Student: What surface is the minibinder meant to cover on this target, a bacterial four helix bundle protein?

Target: MEETDLFRVFNDLAKEAWDLTLAWPALAQDILGKQFVRAIDSVGANLVGGDGRYSDAEALHFFEFARGSARESAFWIRQAVQRSLIVPQQADQMLKRIESGQKMLNSLINYRRRTKNKGIVRETVSIYRLGTLSHLAPSAPRLAPGASFQISHGGDL

Starting binder: MLFGVSLDDVEGLSKKDKKKLYKKLFKKFYKTMKKLRKEKKFSEAYSLNDEAIEFFDEYRERFLN

Predicted complex (target, then binder):
Amino acid sequence: MEETDLFRVFNDLAKEAWDLTLAWPALAQDILGKQFVRAIDSVGANLVGGDGRYSDAEALHFFEFARGSARESAFWIRQAVQRSLIVPQQADQMLKRIESGQKMLNSLINYRRRTKNKGIVRETVSIYRLGTLSHLAPSAPRLAPGASFQISHGGDL
Amino acid sequence: MLFGVSLDDVEGLSKKDKKKLYKKLFKKFYKTMKKLRKEKKFSEAYSLNDEAIEFFDEYRERFLN
């Protein structure tokens, strides 16, 4: 996970968010900074957590939570712009990078949903390869016979 | 501890019941997380998610191998 473009996007943003918020007035750090840093750090933490999960359903929860945290971090950037805590050009660049990471994360989530629904074992598809497939996963033919999409989870988990 | 269940409470269960309880707790966790985010209770959602990561990892390591 830590070697993927998806992780590196959010990890680099987390470093930038930390440095940015350290320069804020104490009130802004306490009210907005804590929430912003928590949201952006949570993306990376849940990407690593989802990578180590045993079922597609468990992994999907953590990747979906990471996606929600990415949306929340974008919200806090916009709130900080309204309070003149971030220069608009810097905020726009950060928001574009979040959007790029969200596209990669959406592709990962959609791919894991397809493998879950088809009963494909998660370890047959490396998360590093999913990061590289984010721009062009071919439609189902390479991984899916034309079988039913109603698939039970791997046993009792 | 998650939803009032400690890892010590799990130790006395059969292997089958340990698996059943794990699935029940994870399903409850998932539904609770969706509710907290829908209600915009973000601090509570982050705290629960952090607790759940550690709880489920230790649960699997100790009881589900």

Tutor: A mostly helical patch with adjoining loops, mixing aromatic, polar and charged side chains. All structures and binding effects here are model predictions, so experiments might disagree.

Student: The starting binder, our first parent sequence, has no reliable placement, so its contacts are unknown. How would binding shift with F42N/N49Y in its third helix?

Tutor: It would likely weaken. The mutant has no dependable pose either, so contacts cannot explain why.

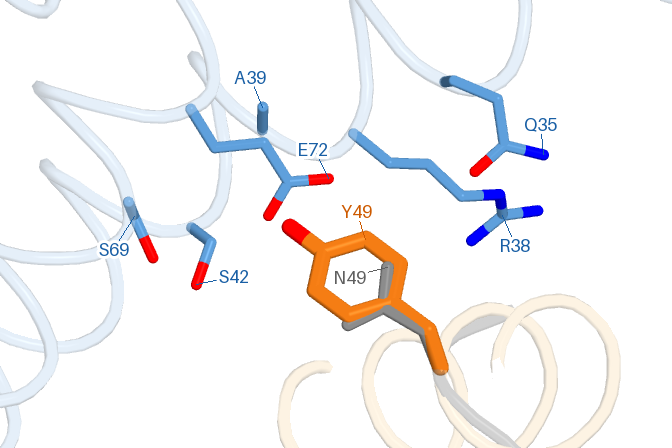
N49Y near target Arg38, Ser42 and Glu72; close-ups show old side chains gray, new ones orange and target residues blue. Here and below, any dashes link polar atoms that lie close in one sampled model; the text counts only contacts that most of the models share.

Student: Is binding lower or higher after Y22V/K23R/F29E, in the binder's second helix?

Tutor: Lower, as predicted. Placement stays uncertain, and none of the mutations can be singled out.

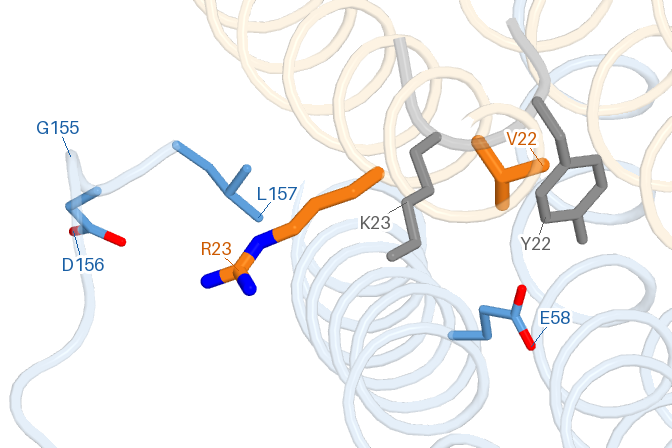
Y22V and K23R near target Glu58 and Asp156.

Student: Is the charge reversal K19E, in that same helix, favourable or unfavourable?

Tutor: Neither; it looks neutral in the model, which still cannot place the binder. The parent sequence stays.

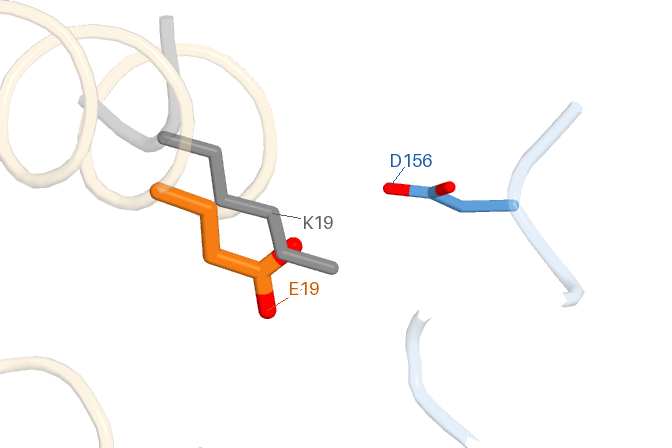
K19E near target Asp156.

Student: Does the A52G/D57H mutant, altered in the third helix, bind less or more avidly?

Tutor: More avidly, by prediction, and it becomes the parent sequence. A credible pose appears, with binder His57 making a backbone hydrogen bond to target Tyr54 and Gly52 making no lasting contact. Either mutation could be responsible.

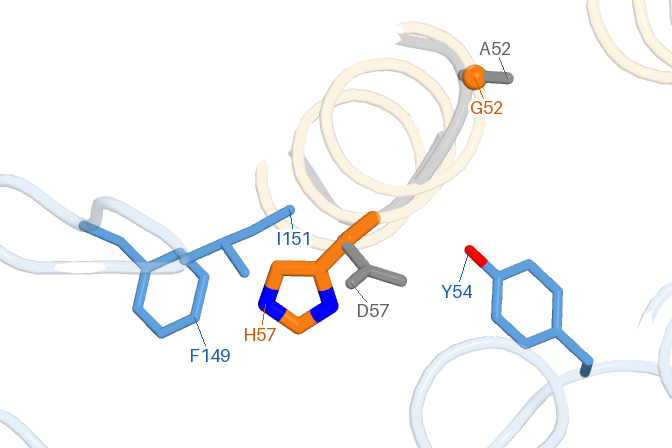
A52G/D57H with target Tyr54, Phe149 and Ile151.

Student: In that helix, Ser43 grazes target Arg38, and Ile53 rests on target Ala45, Asn46 and Phe62. Binder Tyr46 lies against target Arg38, Ala39, Ser42 and Glu72, hydrogen-bonding to the last. What would S43W/Y46L/I53T do?

Tutor: Binding would probably weaken greatly, and the pose becomes unreliable. Losing the tyrosine, making position 53 more polar or adding a bulky tryptophan could each contribute.

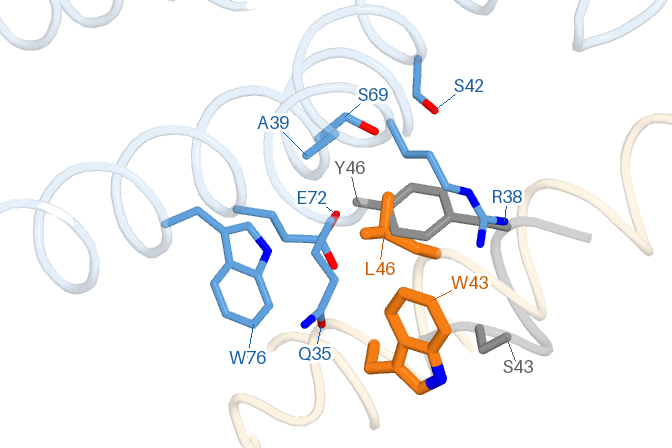
Y46L and S43W near target Arg38, Ser42 and Glu72.

Student: Binder Phe29 sits against target Phe62 and Phe65, and binder Phe56 against target Tyr54. Is binding lower or higher after F29M/F56M?

Tutor: Much lower in the prediction, with no trustworthy placement. Methionine is hydrophobic but flexible, so these aromatic patches may prefer a rigid ring at one or both positions.

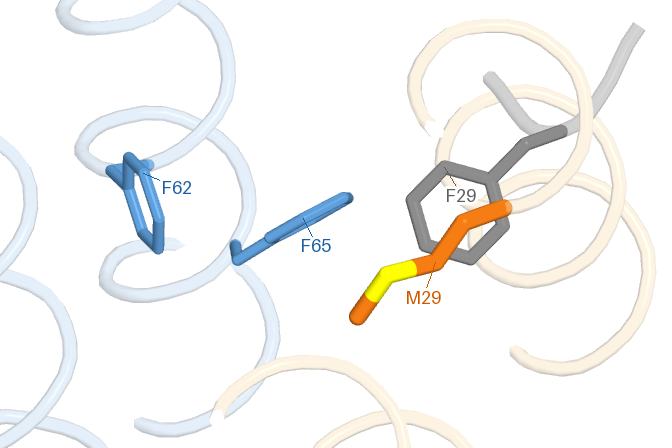
F29M with target Phe62 and Phe65.

Student: Ser47, in the third helix, hydrogen-bonds to target Arg38. Is S47D favourable?

Tutor: Favourable, the model says, and it is carried forward. Asp47 forms a salt bridge with Arg38. Pairing the charges plausibly outweighs the loss of a hydrogen bond from binder Asn65 to target Arg53.

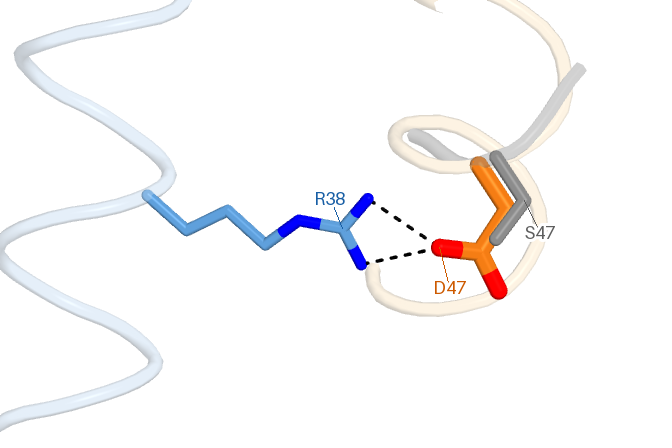
S47D with target Arg38.

Student: Arg37, in the second helix, hydrogen-bonds to target Ser69 and forms a salt bridge with target Glu72. Does the R37H mutant bind less or more avidly?

Tutor: Far less avidly, as computed. The binder shifts, and His37 only brushes target Phe65. Shorter and mostly uncharged, histidine probably cannot reach or replace arginine's polar interactions.

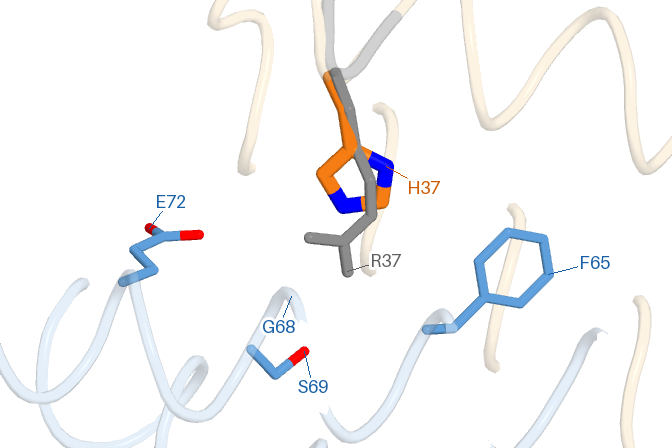
R37H with target Phe65, Ser69 and Glu72.

Student: Binder Tyr46 covers target Arg38, Ala39 and Ser42 and hydrogen-bonds to Glu72. How would binding shift with Y46F?

Tutor: It would likely weaken sharply. The ring keeps its packing, but the bond to Glu72 disappears. Since only the hydroxyl is removed, that bond appears to matter a great deal.

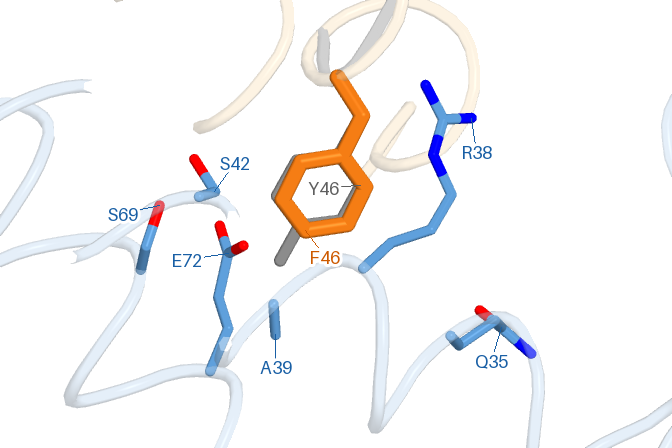
Y46F with target Arg38, Ala39, Ser42 and Glu72.

Student: Tyr30, in the second helix, leans on target His61 and Phe65. Is binding lower or higher after Y30V?

Tutor: Predicted higher, so Val30 joins the parent sequence. It keeps both contacts, while binder Arg37 now lies against Phe65 and hydrogen-bonds to its backbone. The smaller side chain may let the helix settle more snugly.

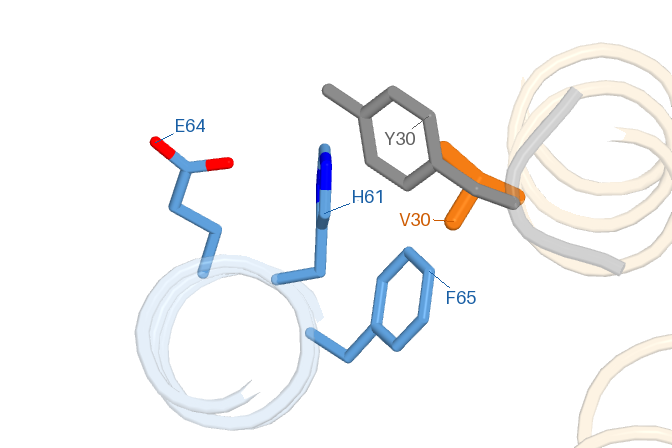
Y30V with target His61, Glu64 and Phe65.

Student: Binder Ser43 makes a backbone hydrogen bond to target Arg38. Is S43D favourable or unfavourable?

Tutor: Neither; predicted binding is essentially unchanged, and serine stays. Asp43 does form a salt bridge with Arg38, but binder Asp47 already pairs with that arginine, so another acid may add little.

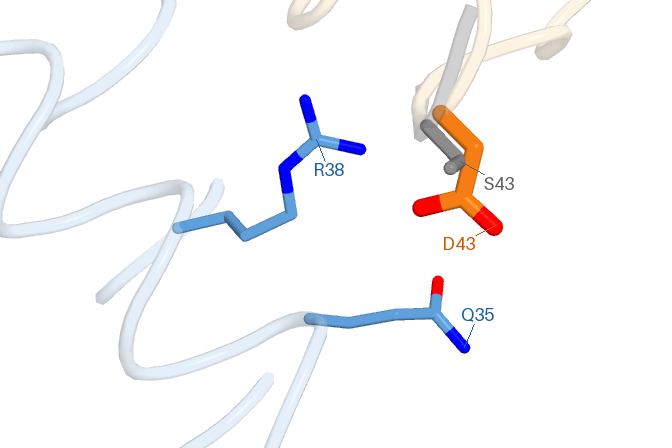
S43D with target Gln35 and Arg38.

Student: Binder Arg37 now engages target Phe65, Ser69 and Glu72. Does the R37G mutant bind less or more avidly?

Tutor: Much less avidly, in the model. Glycine holds no contact and the binder moves: its Phe29 and Val30 leave target Phe65, and its Phe42 leaves Glu72. New packing on target His61 and Phe65 apparently fails to compensate. As with histidine, arginine's reach seems to be missed.

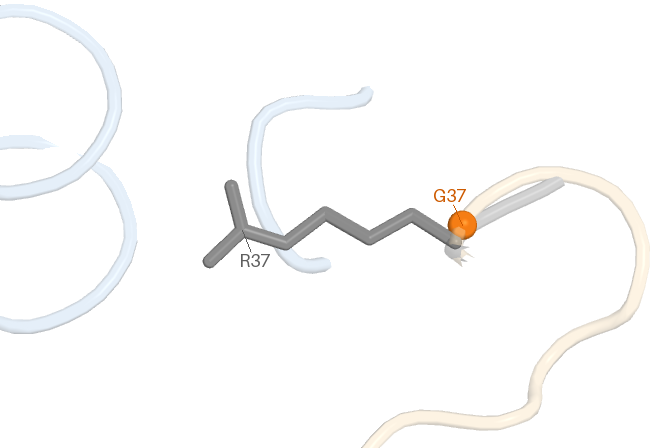
R37G, with no target residue close enough to draw.

Student: Binder Met33 rests on target Phe65, Ser43 has its backbone bond to target Arg38, and Glu54 has no persistent partner. What would M33G/S43D/E54K do?

Tutor: Binding would probably weaken. Gly33 and Lys54 make no stable contact, and Asp43 only skims Arg38. Target Phe65 trades binder Phe29 and Val30 for Tyr46 and Asn49, and loses its backbone bond with Arg37. S43D alone looks neutral, which suggests the other mutations or the combination are responsible.

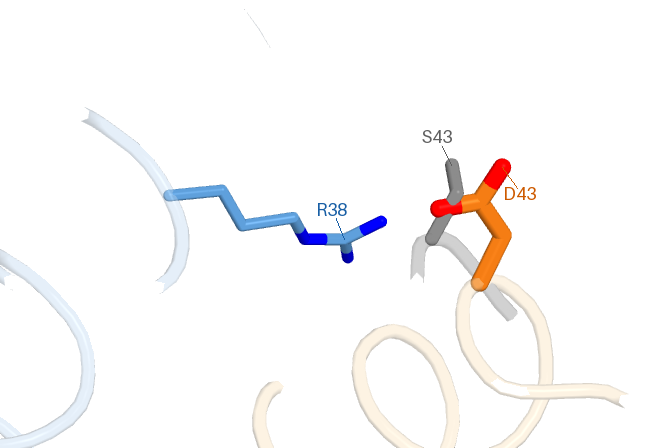
S43D with target Arg38.

Student: Met33 still rests on target Phe65. In the third helix, Phe42 lies against target Glu72, and Tyr59 has no regular contact. Is binding lower or higher after M33G/F42R/Y59F?

Tutor: Higher, by prediction, giving a new parent sequence. Arg42 keeps the packing on Glu72 and adds a salt bridge, while Gly33 and Phe59 have no steady partners. The pose adjusts: binder Arg37 gives up its own bridge to Glu72 and reaches target Gly68, Phe29 moves onto target His61, and Tyr46 meets target Phe65 as Phe29 and Val30 leave it. Arginine plausibly suits the acidic neighbour better than phenylalanine, but no mutant isolates that change.

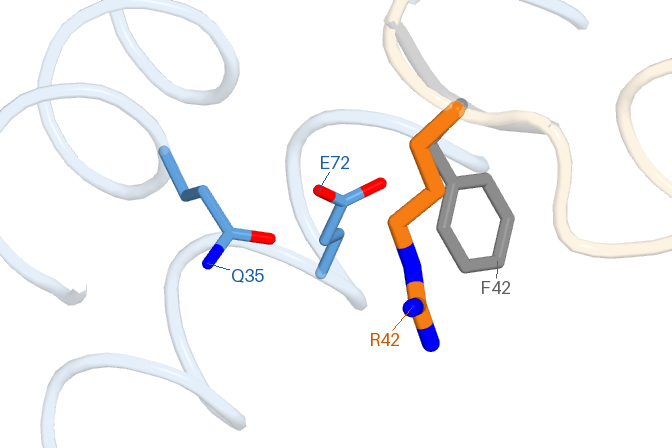
F42R with target Gln35 and Glu72.

Student: Binder Phe56 still sits against target Tyr54. Is F56M favourable on its own?

Tutor: Unfavourable, as modelled. The binder shifts and methionine scarcely reaches Tyr54, suggesting that this loop tyrosine prefers a broad, flat partner.

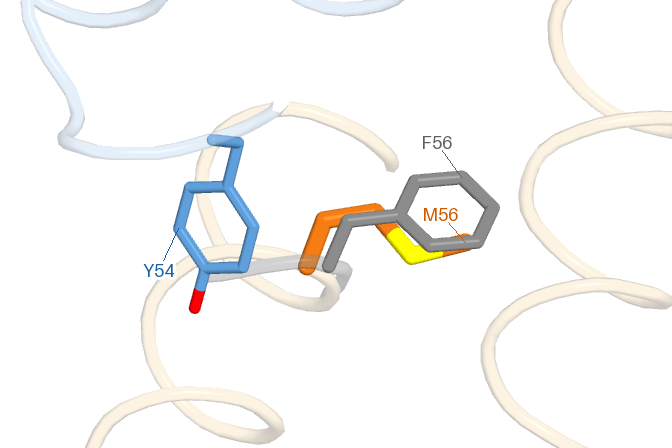
F56M with target Tyr54.

Student: Binder Arg37 contacts target Phe65, Gly68 and Ser69. Binder Phe56 and Arg60 both press on target Tyr54, and Arg60 hydrogen-bonds to the backbone of target Arg53. Does the R37N/F56V/R60M mutant bind less or more avidly?

Tutor: Far less avidly, the prediction says, and its placement is uncertain. That fits the earlier single mutations at 37 and 56, though Arg60's share is unknown.

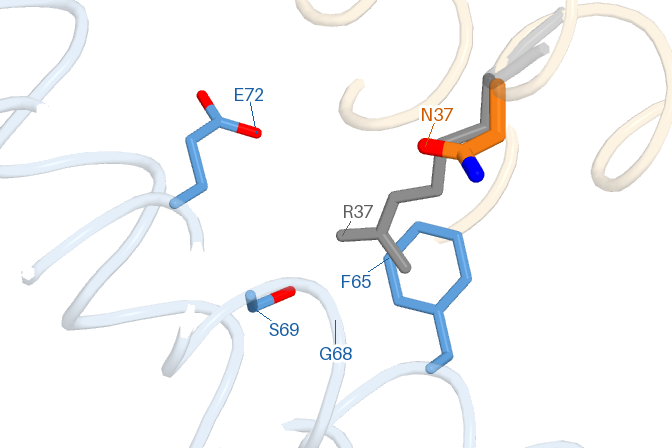
R37N with target Phe65, Gly68, Ser69 and Glu72.

Student: Binder Tyr46 spans target Arg38, Ala39, Ser42, Phe65 and Glu72, while binder His57 now just grazes target Tyr54. How would binding shift with Y46A/H57D?

Tutor: It would likely fall steeply, and no reliable pose remains. Alanine lacks both ring and hydroxyl, a plausible cause, but restoring Asp57 may contribute too.

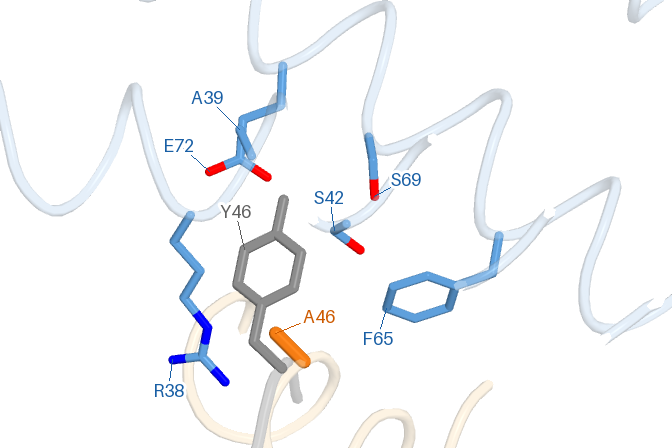
Y46A with target Arg38, Ser42, Phe65 and Glu72.

Student: Glu61, in the third helix, has no lasting target contact. Is binding lower or higher after E61D?

Tutor: Neither; essentially the same in the model, so Glu61 stays. The pose moves, but aspartate keeps the charge and likewise finds no partner.

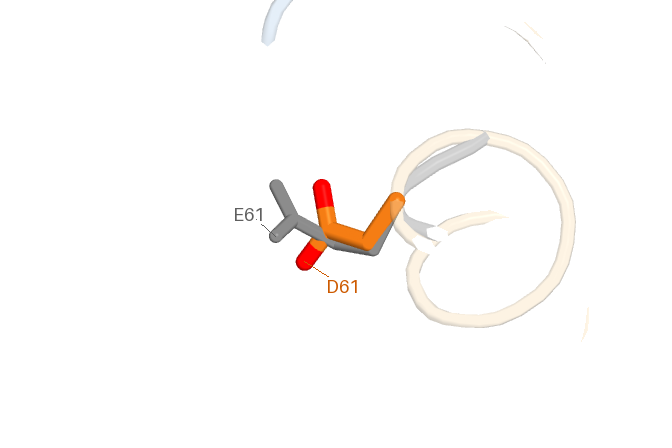
E61D, with no target residue close enough to draw.

Student: Binder Arg37 hydrogen-bonds to target Ser69 and the Phe65 backbone, while binder Arg42 and Tyr46 both hold target Glu72. Is R37H/R42N/Y46D favourable or unfavourable?

Tutor: Strongly unfavourable, as predicted, and the binder can no longer be placed with confidence. The mutant removes Glu72's partners and puts an acid nearby, which may repel it. R37H is also costly alone, so the blame cannot be divided.

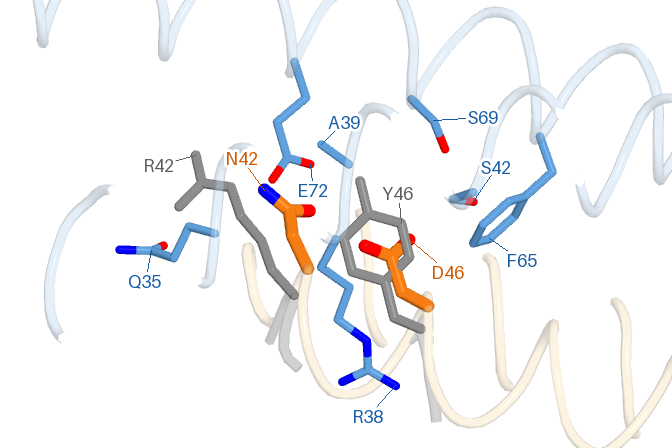
Y46D and R42N near target Arg38, Ser42 and Glu72.

Student: Which design is best overall?

Tutor: The one carrying Y30V/M33G/F42R/S47D/A52G/D57H/Y59F. It is predicted to bind far better than the start, with a confidently modelled interface.

Final binder: MLFGVSLDDVEGLSKKDKKKLYKKLFKKFVKTGKKLRKEKKRSEAYDLNDEGIEFFHEFRERFLN

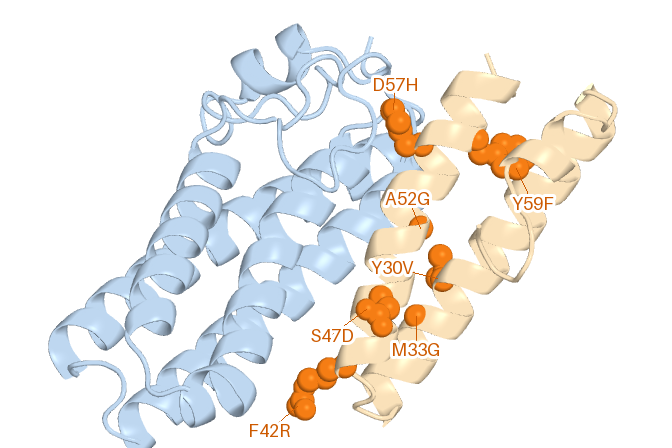
The final complex, target pale blue and binder pale orange, with side chains that differ from the start as orange spheres.

Student: So what does this target want from a binder?

Tutor: The predictions favor polar anchors beside an aromatic patch. The clearest are tyrosine at binder position 46, its hydroxyl reaching target Glu72, and arginine at 37, reaching target Ser69 and the Phe65 backbone. They also favor an acid at 47 for target Arg38, which binder Asp50 pairs with too, and, less certainly, arginine at 42 for Glu72.

For packing, they favor phenylalanine at 56 against target Tyr54, and compact valine over tyrosine at 30, beside target His61. Binder Phe26, Phe29 and Ile53 surround target Phe62, while binder Tyr22, Asn49 and Arg60 hydrogen-bond to target Glu58, Asn46 and the Arg53 backbone respectively, though none of these is tested alone.

The predictions argue against shortening Arg37, removing Tyr46's hydroxyl or replacing Phe56's ring with a flexible chain, and they show no gain from another acid at 43.